# Mutations at the interface of an antibody Fv with a Chryseobacterium immunity protein

The starting design is an antibody Fv modelled against immunity protein 8 of a Chryseobacterium polymorphic toxin system, where it sits over the end of a helix and the neighbouring strand and loops. All structures and binding outcomes here are predictions, with no experimental measurement behind them.

Target sequence: MALPKKTSKIITVNNIKYSWMASGNDDIIYLIICLKESPGQKLLASFNYVNIFENDIVEVQIIPSIVKQVIEYAINKGWNPYKKGKEFNIGTMNDLINYTT

Starting design: VH: EVKLEESGGGLVQPGGSMKLSCVASGFDSDVYVVNWVRQSPEKGLEWVAEIPLLVRKTVTYYAESVKGRFTISSDKSKRSVYLQMNNLRAEDTGIYFCSLLLNGFDYWGQGTLVTVSS VL: QAVVTQESALTTSPGETVTLTCRSSTGSEGESHTYNWVQEKPDHLFTGLIGGTDNRFPGVPARFSGSLIGDKAALTITGAQTDDEAIYFCALVNVYYWVFGGGTKLTVL

A model of the two together, with the target as the first chain:
């Protein structure tokens, strides 16, 4: 099932197009990803907000470089974007992601 | 072509320590995952430890049988992964393989033999 | 603690279709899991065949396929060859750990 066009964005990773969207509540940001064309199994990742120190409050922002890393890691852990199936939950990604652009 | 080479195995007495190395080459991706897996006649294949090489070395995973005794680490600039094994036991004897998950596919080295015996 | 169970041995003939199975005891709660298949030939030569339950590794012959059949992972060899005689391991994979099965020795007569 494709993601909503109005709230989703497109990314190309290794010559493959994906749709992605991020939405959050007070504590958790959810990232949902699937193929742009003929989507199969959706990928779900979550992120906790991050506060570093009293003068520097840093929130996790879901940007293309983070989305790329999530896609690549999930494929390594067995996410299959081409085949129909139950949503693949990769869990909390905060400690695995490189935040440098 | 992707290549993996393990080294550092040998004979060690119970209670001793040993450090294994795995060097990976033949690919350009910045995102990969390395595992140590061991094989023995008694237990077959047994997963030992994993380090995702996305970013931070602080996230590592271990089999219960080795927690507190083994430490997996990496030097990403050398495309190398290490397994520090402490307080070794007879049941740790086996052939130790590193395996590389890259683009969802599993590459294996040829292994290095670790023998823990008096 | 998941347990992964495979047939200990199977026999087939050249040209036949054979299916190896892999059952885990549990793992549906929380983070998702999948299955990998690995071939072992003498002397301790391991080759990845299938990742993500059904993704065939590039360069692996098309006669190898992975699937789910009910609650089991399956490795199917369509048109077995004598060179397919090997030990086949299944592994349950998730974010935190892997669990290997005991391996299936496939004999091709």
């Amino acid at each position: 099932m494709a993601l909503p066009k109005k709230t989703s964005k497109i990314i190309t990773v290794n010559n493959i197009k994906y749709s992605w969207m991020a939405s959050g509540n007070d504590d958790i940001i959810y990232l949902i990803i699937c193929l742009k064309e003929s989507p199969g199994q959706k990928l779900l990742a979550s992120f906790n907000y991050v506060n570093i120190f009293e003068n520097d409050i840093v929130e996790v922002q879901i940007i293309p470089s983070i989305v790329k890393q999530v896609i690549e890691y999930a494929i390594n852990k067995g996410w299959n974007p081409y085949k129909k199936g139950k949503e693949f939950n990769i869990g909390t990604m905060n400690d695995l992601i490189n935040y440098t652009t | 072509e992707v290549k993996l080479e393990e080294s550092g195995g040998g004979l060690v007495q119970p209670g001793g320590s040993m450090k294994l190395s795995c060097v990976a080459s033949g690919f350009d991706s910045d995102v990969y995952v390395v595992n140590w897996v061991r094989q023995s006649p008694e237990k077959g294949l047994e997963w030992v430890a994993e380090i995702p090489l996305l970013v931070r070395k602080t996230v590592t995973y271990y089999a219960e049988s080795v927690k507190g005794r083994f430490t997996i680490s990496s030097d990403k600039s050398k495309r190398s992964v290490y397994l520090q094994m402490n307080n070794l036991r007879a049941e740790d004897t086996g052939i130790y393989f590193c395996s590389l998950l890259l683009n969802g596919f599993d590459y294996w080295g040829q292994g290095t033999l670790v023998t823990v015996s008096s | 603690q998941a347990v992964v169970t495979q047939e200990s041995a199977l026999t087939t003939s050249p040209g036949e279709t054979v299916t190896l199975t892999c059952r885990s005891s549990t793992g549906s709660e929380g983070e998702s899991h999948t299955y990998n298949w690995v071939q072992e030939k003498p002397d301790h030569l391991f080759t990845g065949l299938i990742g993500g339950t059904d993704n065939r590794f590039p360069g692996v012959p098309a006669r190898f396929s992975g699937s789910l059949i009910g609650d089991k992972a399956a490795l199917t060899i369509t048109g077995a060859q004598t060179d397919d005689e090997a030990i086949y391991f299944c592994a349950l994979v998730n974010v935190y750990y892997w669990v290997f099965g005991g391996g299936t020795k496939l004999t091709v007569l």

Binder residues are marked HC (heavy chain) or LC (light chain), and unmarked residues belong to the target. Numbering is sequential along each chain and follows no antibody scheme.

Along the target helix, HC Val31 rests on Glu72, while HC Val33, HC Pro52 and HC Leu54 gather around Tyr73. The backbones of HC Asn103 and HC Gly104 hydrogen-bond to Asn76, and HC Glu50 forms a salt bridge with Lys77. On either side, CDR-H2 reaches the stretch from Asp95 to Tyr99, and CDR-L1 meets the strand at Phe88 and Asn89. This design is the first baseline, meaning the best design so far.

1. With HC N103L + LC T34N + LC N55S in place, the binder is predicted to fall far below the baseline. Beforehand, HC Asn103 bonds to Asn76 through its backbone, LC Asn55 bonds to Asn80, and LC Thr34 bonds to the Lys77 backbone while touching Gly78 and Phe88. The variant cannot be placed reliably on the target, and the loss cannot be assigned to one mutation.

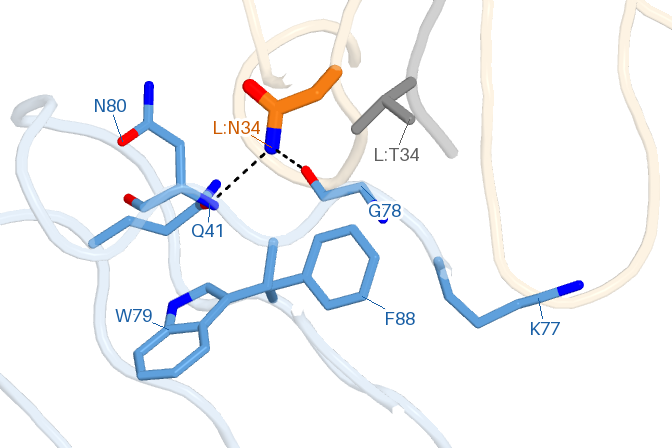
LC T34N near Lys77, Gly78 and Phe88, with the old side chain in gray, the new one in orange and target residues in blue. Each close-up shows one of several predicted models, with close polar atoms joined by dashes; some don't hold up in repeat predictions, and the text doesn't count them.

2. Once LC S32G is made, the modelled interaction is severely undermined. LC Ser32 lies against Phe88 and holds the Asn89 backbone through both its own backbone and its hydroxyl. Glycine removes the hydroxyl and adds flexibility, which may explain why no dependable binding mode emerges.

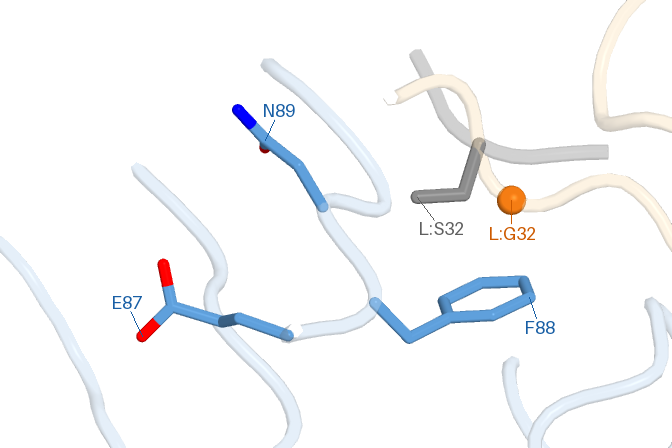
LC S32G beside Glu87, Phe88 and Asn89.

3. HC Y32T + LC V95A on the binder sends predicted binding sharply down. HC Tyr32 only grazes Asn76, whereas LC Val95 makes a hydrophobic contact with Ile90. Alanine may be too short for that contact, or the tyrosine may support its own loop, but the variant's placement is too uncertain to tell.

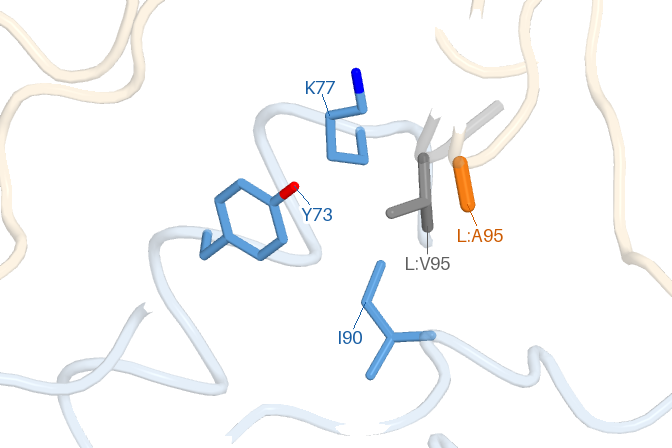
LC V95A, overlaid on the earlier pose, with Tyr73, Lys77 and Ile90.

4. The computed verdict on HC R56I + LC T34L is strongly detrimental. The mutations replace an arginine lying against Tyr99 and a threonine bonded to the Lys77 backbone. Leucine cannot supply that side-chain bond and may crowd Gly78, although neither mutation is isolated and the new contacts are unresolved.

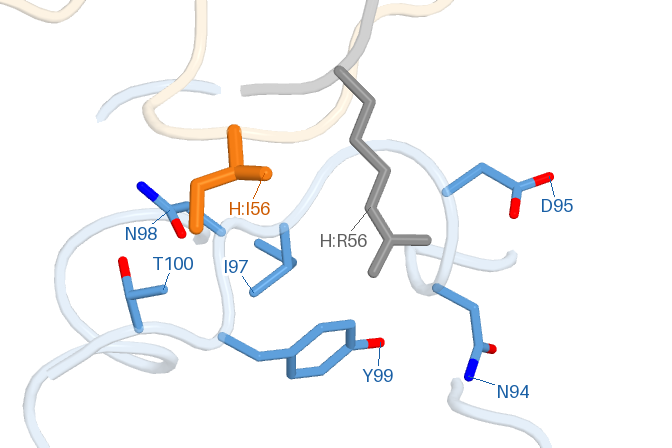
HC R56I, overlaid on the earlier pose, near Asn98 and Tyr99.

5. On this prediction, HC L54S + HC G104E would make binding much weaker. Serine offers less nonpolar surface than the leucine that covers Tyr73, and glutamate adds bulk and charge where the binder backbone approaches Asn76. Either could account for the lack of a credible complex.

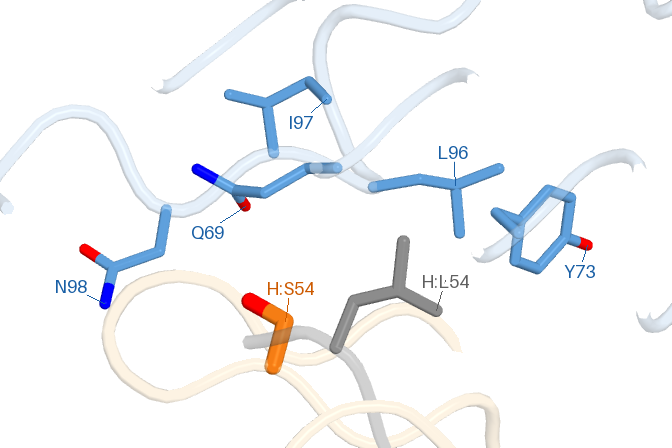
HC L54S near Gln69, Tyr73 and Leu96.

6. For the HC Y32D + HC N103Q + LC S32V variant, the expected strength of binding shrinks greatly. Both heavy-chain positions adjoin Asn76 in the baseline, and valine, like glycine, lacks the hydroxyl that LC Ser32 offers to Asn89. That shared deficit is suggestive, but the mutations come together and yield no trustworthy structure.

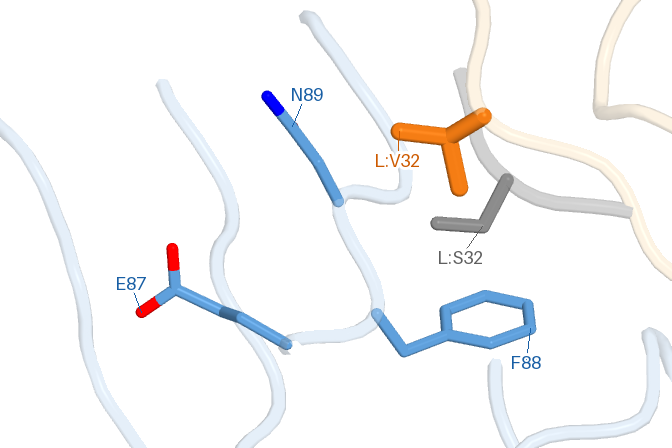
LC S32V beside Phe88 and Asn89.

7. With HC G104K in place, the binder is predicted to underperform the baseline by a wide margin. HC Gly104 brings its backbone up to Asn76, and this mutation alone leaves the Fv without a well-defined position. Together with the glutamate trial, it suggests that a long, charged side chain fits poorly at the end of the target helix.

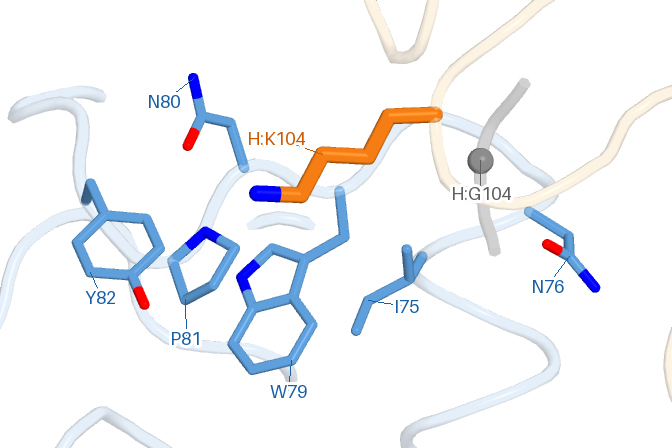
HC G104K near Ile75, Asn76 and Trp79.

8. Once HC P52A is made, the computed interaction is undermined. Proline spans Tyr73 and Leu96, but alanine reaches only Tyr73, and HC Val59 also loses Leu96. New hydrogen bonds from the HC Val55 backbone to Gln69 and from HC Lys57 to the Ile97 backbone do not compensate. The proline ring probably provides both hydrophobic cover and a useful loop shape.

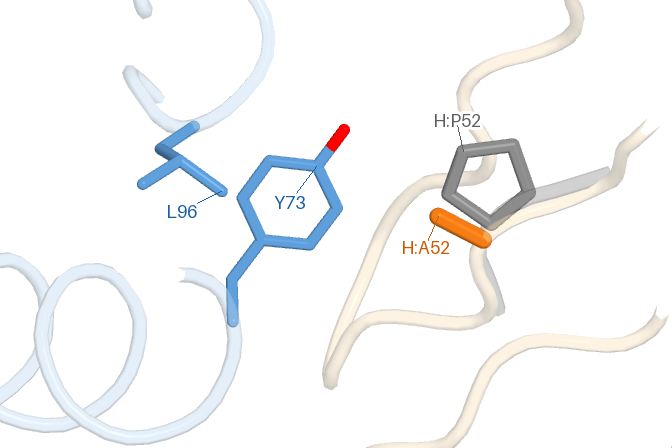
HC P52A with Tyr73 and Leu96.

9. HC Y32W + LC T34I on the binder takes predicted binding far below the baseline. Isoleucine keeps threonine's branching but not the hydroxyl that bonds to the Lys77 backbone, while tryptophan enlarges a residue at the fringe of Asn76. With the complex poorly determined, either mutation may be responsible.

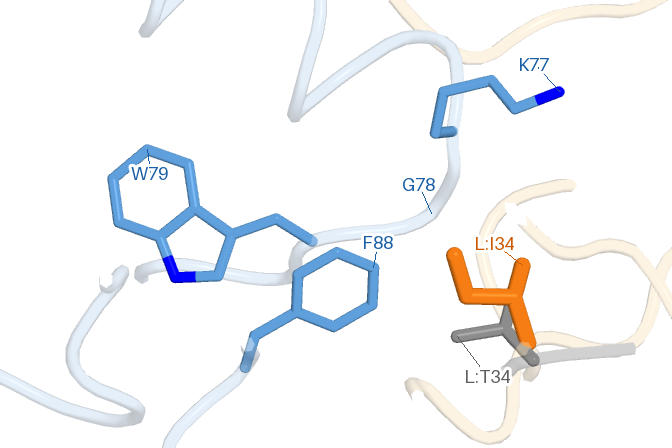
LC T34I, overlaid on the earlier pose, with Lys77, Gly78 and Phe88.

10. The HC V31I + HC V59E + LC S32K variant is predicted to be highly detrimental. HC Val31 ordinarily touches Glu72, and HC Val59 lies on Asp95 and Leu96, where glutamate could be repelled by the aspartate. The serine hydroxyl facing Asn89 is again removed. These remain possible causes only, since the variant settles into no convincing arrangement.

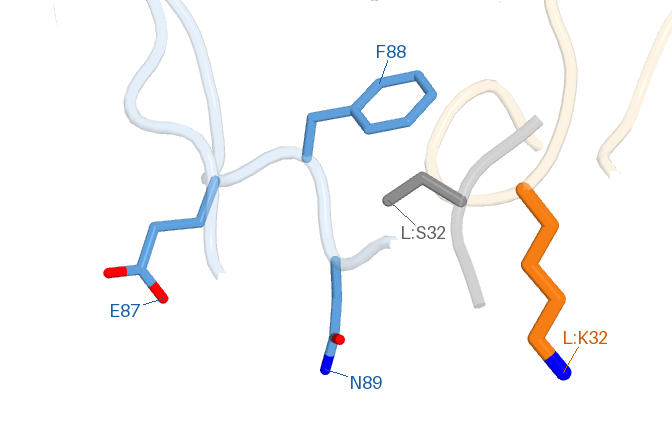
LC S32K beside Glu87, Phe88 and Asn89.

11. On this prediction, HC V55E would make binding stronger. Valine lies against Leu96 and Asn98; glutamate gives up Leu96, keeps Asn98 and hydrogen-bonds to Gln69 through both side chain and backbone. HC Val31 also gains contact with Tyr73. A polar residue appears to suit this amide-lined edge, and the mutation is carried into the new baseline.

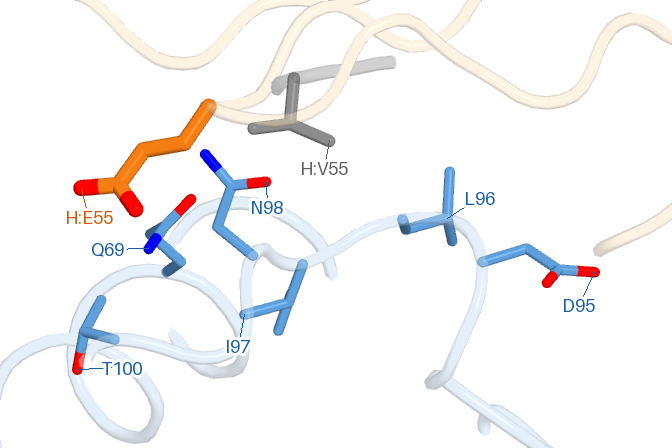
HC V55E near Gln69, Leu96 and Asn98.

12. For the HC E55I + HC V59P + LC T34Q variant, modelled binding strength drops steeply. Isoleucine forfeits the side-chain bond to Gln69, proline may distort the backbone beside Asp95 and Leu96, and glutamine may be too long for threonine's place by Gly78. No reliable pose is available to distinguish these effects.

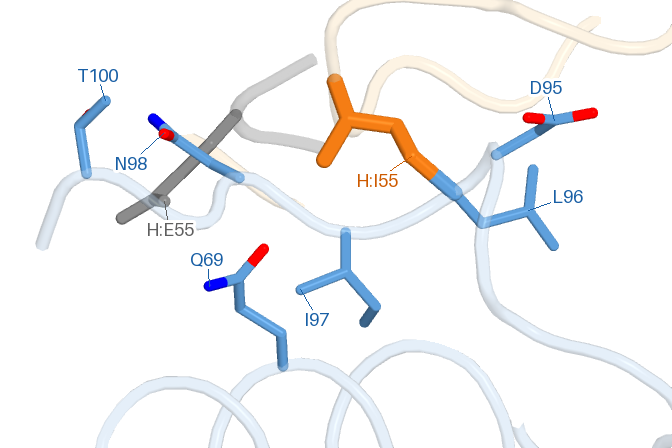
HC E55I near Gln69, Leu96 and Asn98.

13. With HC V33I + HC R56K in place, the binder is predicted to outperform the baseline. One carbon larger than valine, HC Ile33 keeps Tyr73 and also reaches Asn76 and Lys77. HC Arg56, which in this baseline bonds to the Asn94 backbone and lies along Asp95 to Asn98, gives way to a lysine touching only Asn98, and HC Val31 loses Tyr73. Fuller packing on the helix is a plausible source of the gain, though it is not isolated. Both mutations are retained.

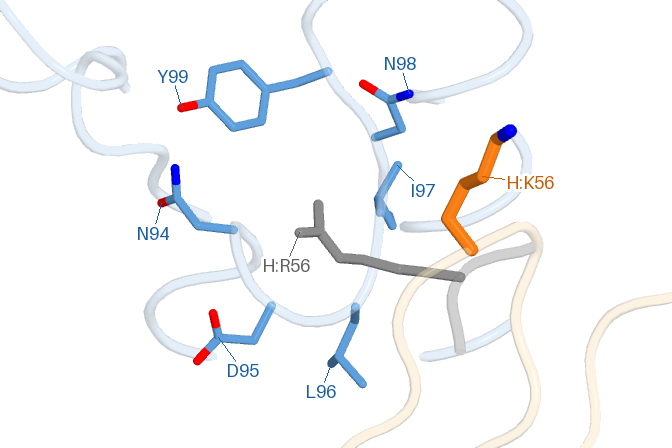
HC R56K beside the target stretch from Asn94 to Tyr99.

14. Once HC K57R + HC G104A + LC E31Y is introduced, the predicted interaction is strengthened. Where lysine merely touches Asp95, HC Arg57 forms a salt bridge with it, hydrogen-bonds to Asn51 and the backbones of Ile52, Asn94, Asp95 and Ile97, and lies against Phe53, Leu96 and Ile97. Its guanidinium group is well suited to such clustered carbonyls. HC Ala104 makes backbone bonds with Ile75 and Asn76, so a methyl group apparently fits here. LC Tyr31 only brushes Asn89 and Gly91, whereas glutamate rested on Gly91. Elsewhere, the HC Val31 backbone gains a bond to Asn76 and LC Asp54 meets Lys83, while HC Ile33 loses Asn76 and HC Glu55 loses contacts with Gln69. All three mutations enter the baseline, their separate contributions unknown.

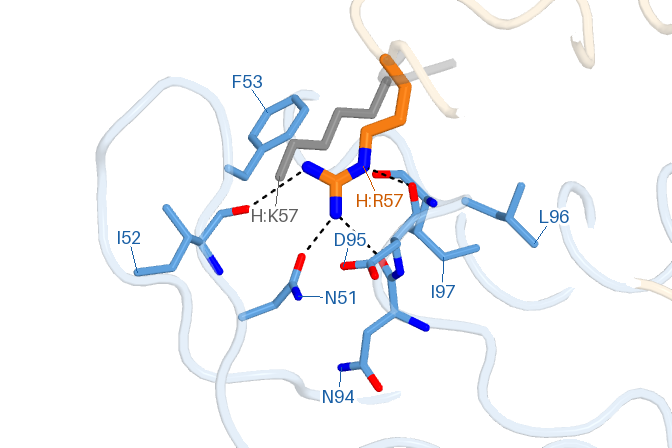
HC K57R among Asn51, Ile52, Phe53, Asp95 and Ile97.

15. HC L54R + HC R57V on the binder leaves predicted binding about level with the baseline. Valine makes no lasting contact in place of the HC Arg57 network. However, HC Arg54 bonds to the backbone of Leu96, a residue the leucine packed against, while HC Thr58 engages the Asp95 backbone and Asn98, and HC Leu101 reaches Lys77. These gains may offset the loss, or the network may matter less than its extent implies. Neither mutation is kept.

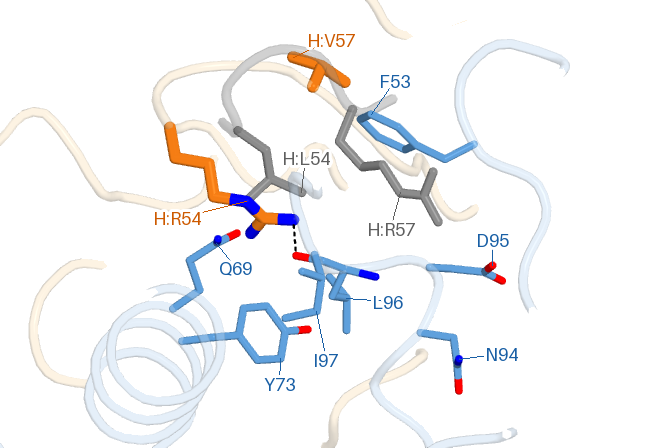
HC L54R + HC R57V near Phe53, Tyr73, Asp95 and Leu96.

The best design is that of trial 14, predicted to bind far better than the start and with a confidently modelled interface. It carries HC V33I + HC V55E + HC R56K + HC K57R + HC G104A + LC E31Y.

Final design: VH: EVKLEESGGGLVQPGGSMKLSCVASGFDSDVYIVNWVRQSPEKGLEWVAEIPLLEKRTVTYYAESVKGRFTISSDKSKRSVYLQMNNLRAEDTGIYFCSLLLNAFDYWGQGTLVTVSS VL: QAVVTQESALTTSPGETVTLTCRSSTGSEGYSHTYNWVQEKPDHLFTGLIGGTDNRFPGVPARFSGSLIGDKAALTITGAQTDDEAIYFCALVNVYYWVFGGGTKLTVL

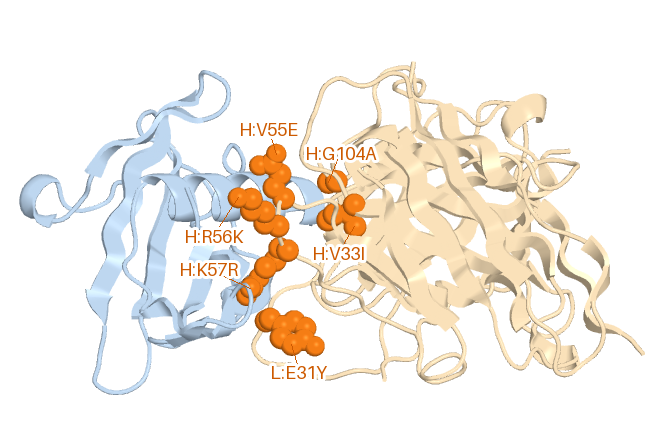
The final complex, with the target in pale blue, the binder in pale orange and side chains that differ from the start as orange spheres.

The predictions favor a binder that grips the target helix from Glu72 to Lys77. HC Ile33 and HC Pro52 give nonpolar cover to Tyr73, with the proline extending to Leu96. HC Glu50 pairs with Lys77, and a small residue at HC 104 lets the backbone approach Asn76. In CDR-H2, glutamate is preferred to valine at HC 55, although its Gln69 bonds do not persist in the final model, and an arginine at either HC 57 or HC 54 can engage the backbone around Leu96. Beside Phe88 and Asn89, the favored designs keep the small hydroxyl-bearing LC Ser32 and LC Thr34.

The clearest changes to avoid, each predicted to weaken binding on its own, are LC S32G, HC G104K and HC P52A. Every replacement of LC Thr34 also accompanies a large predicted loss, but always alongside other mutations, so that preference is less certain.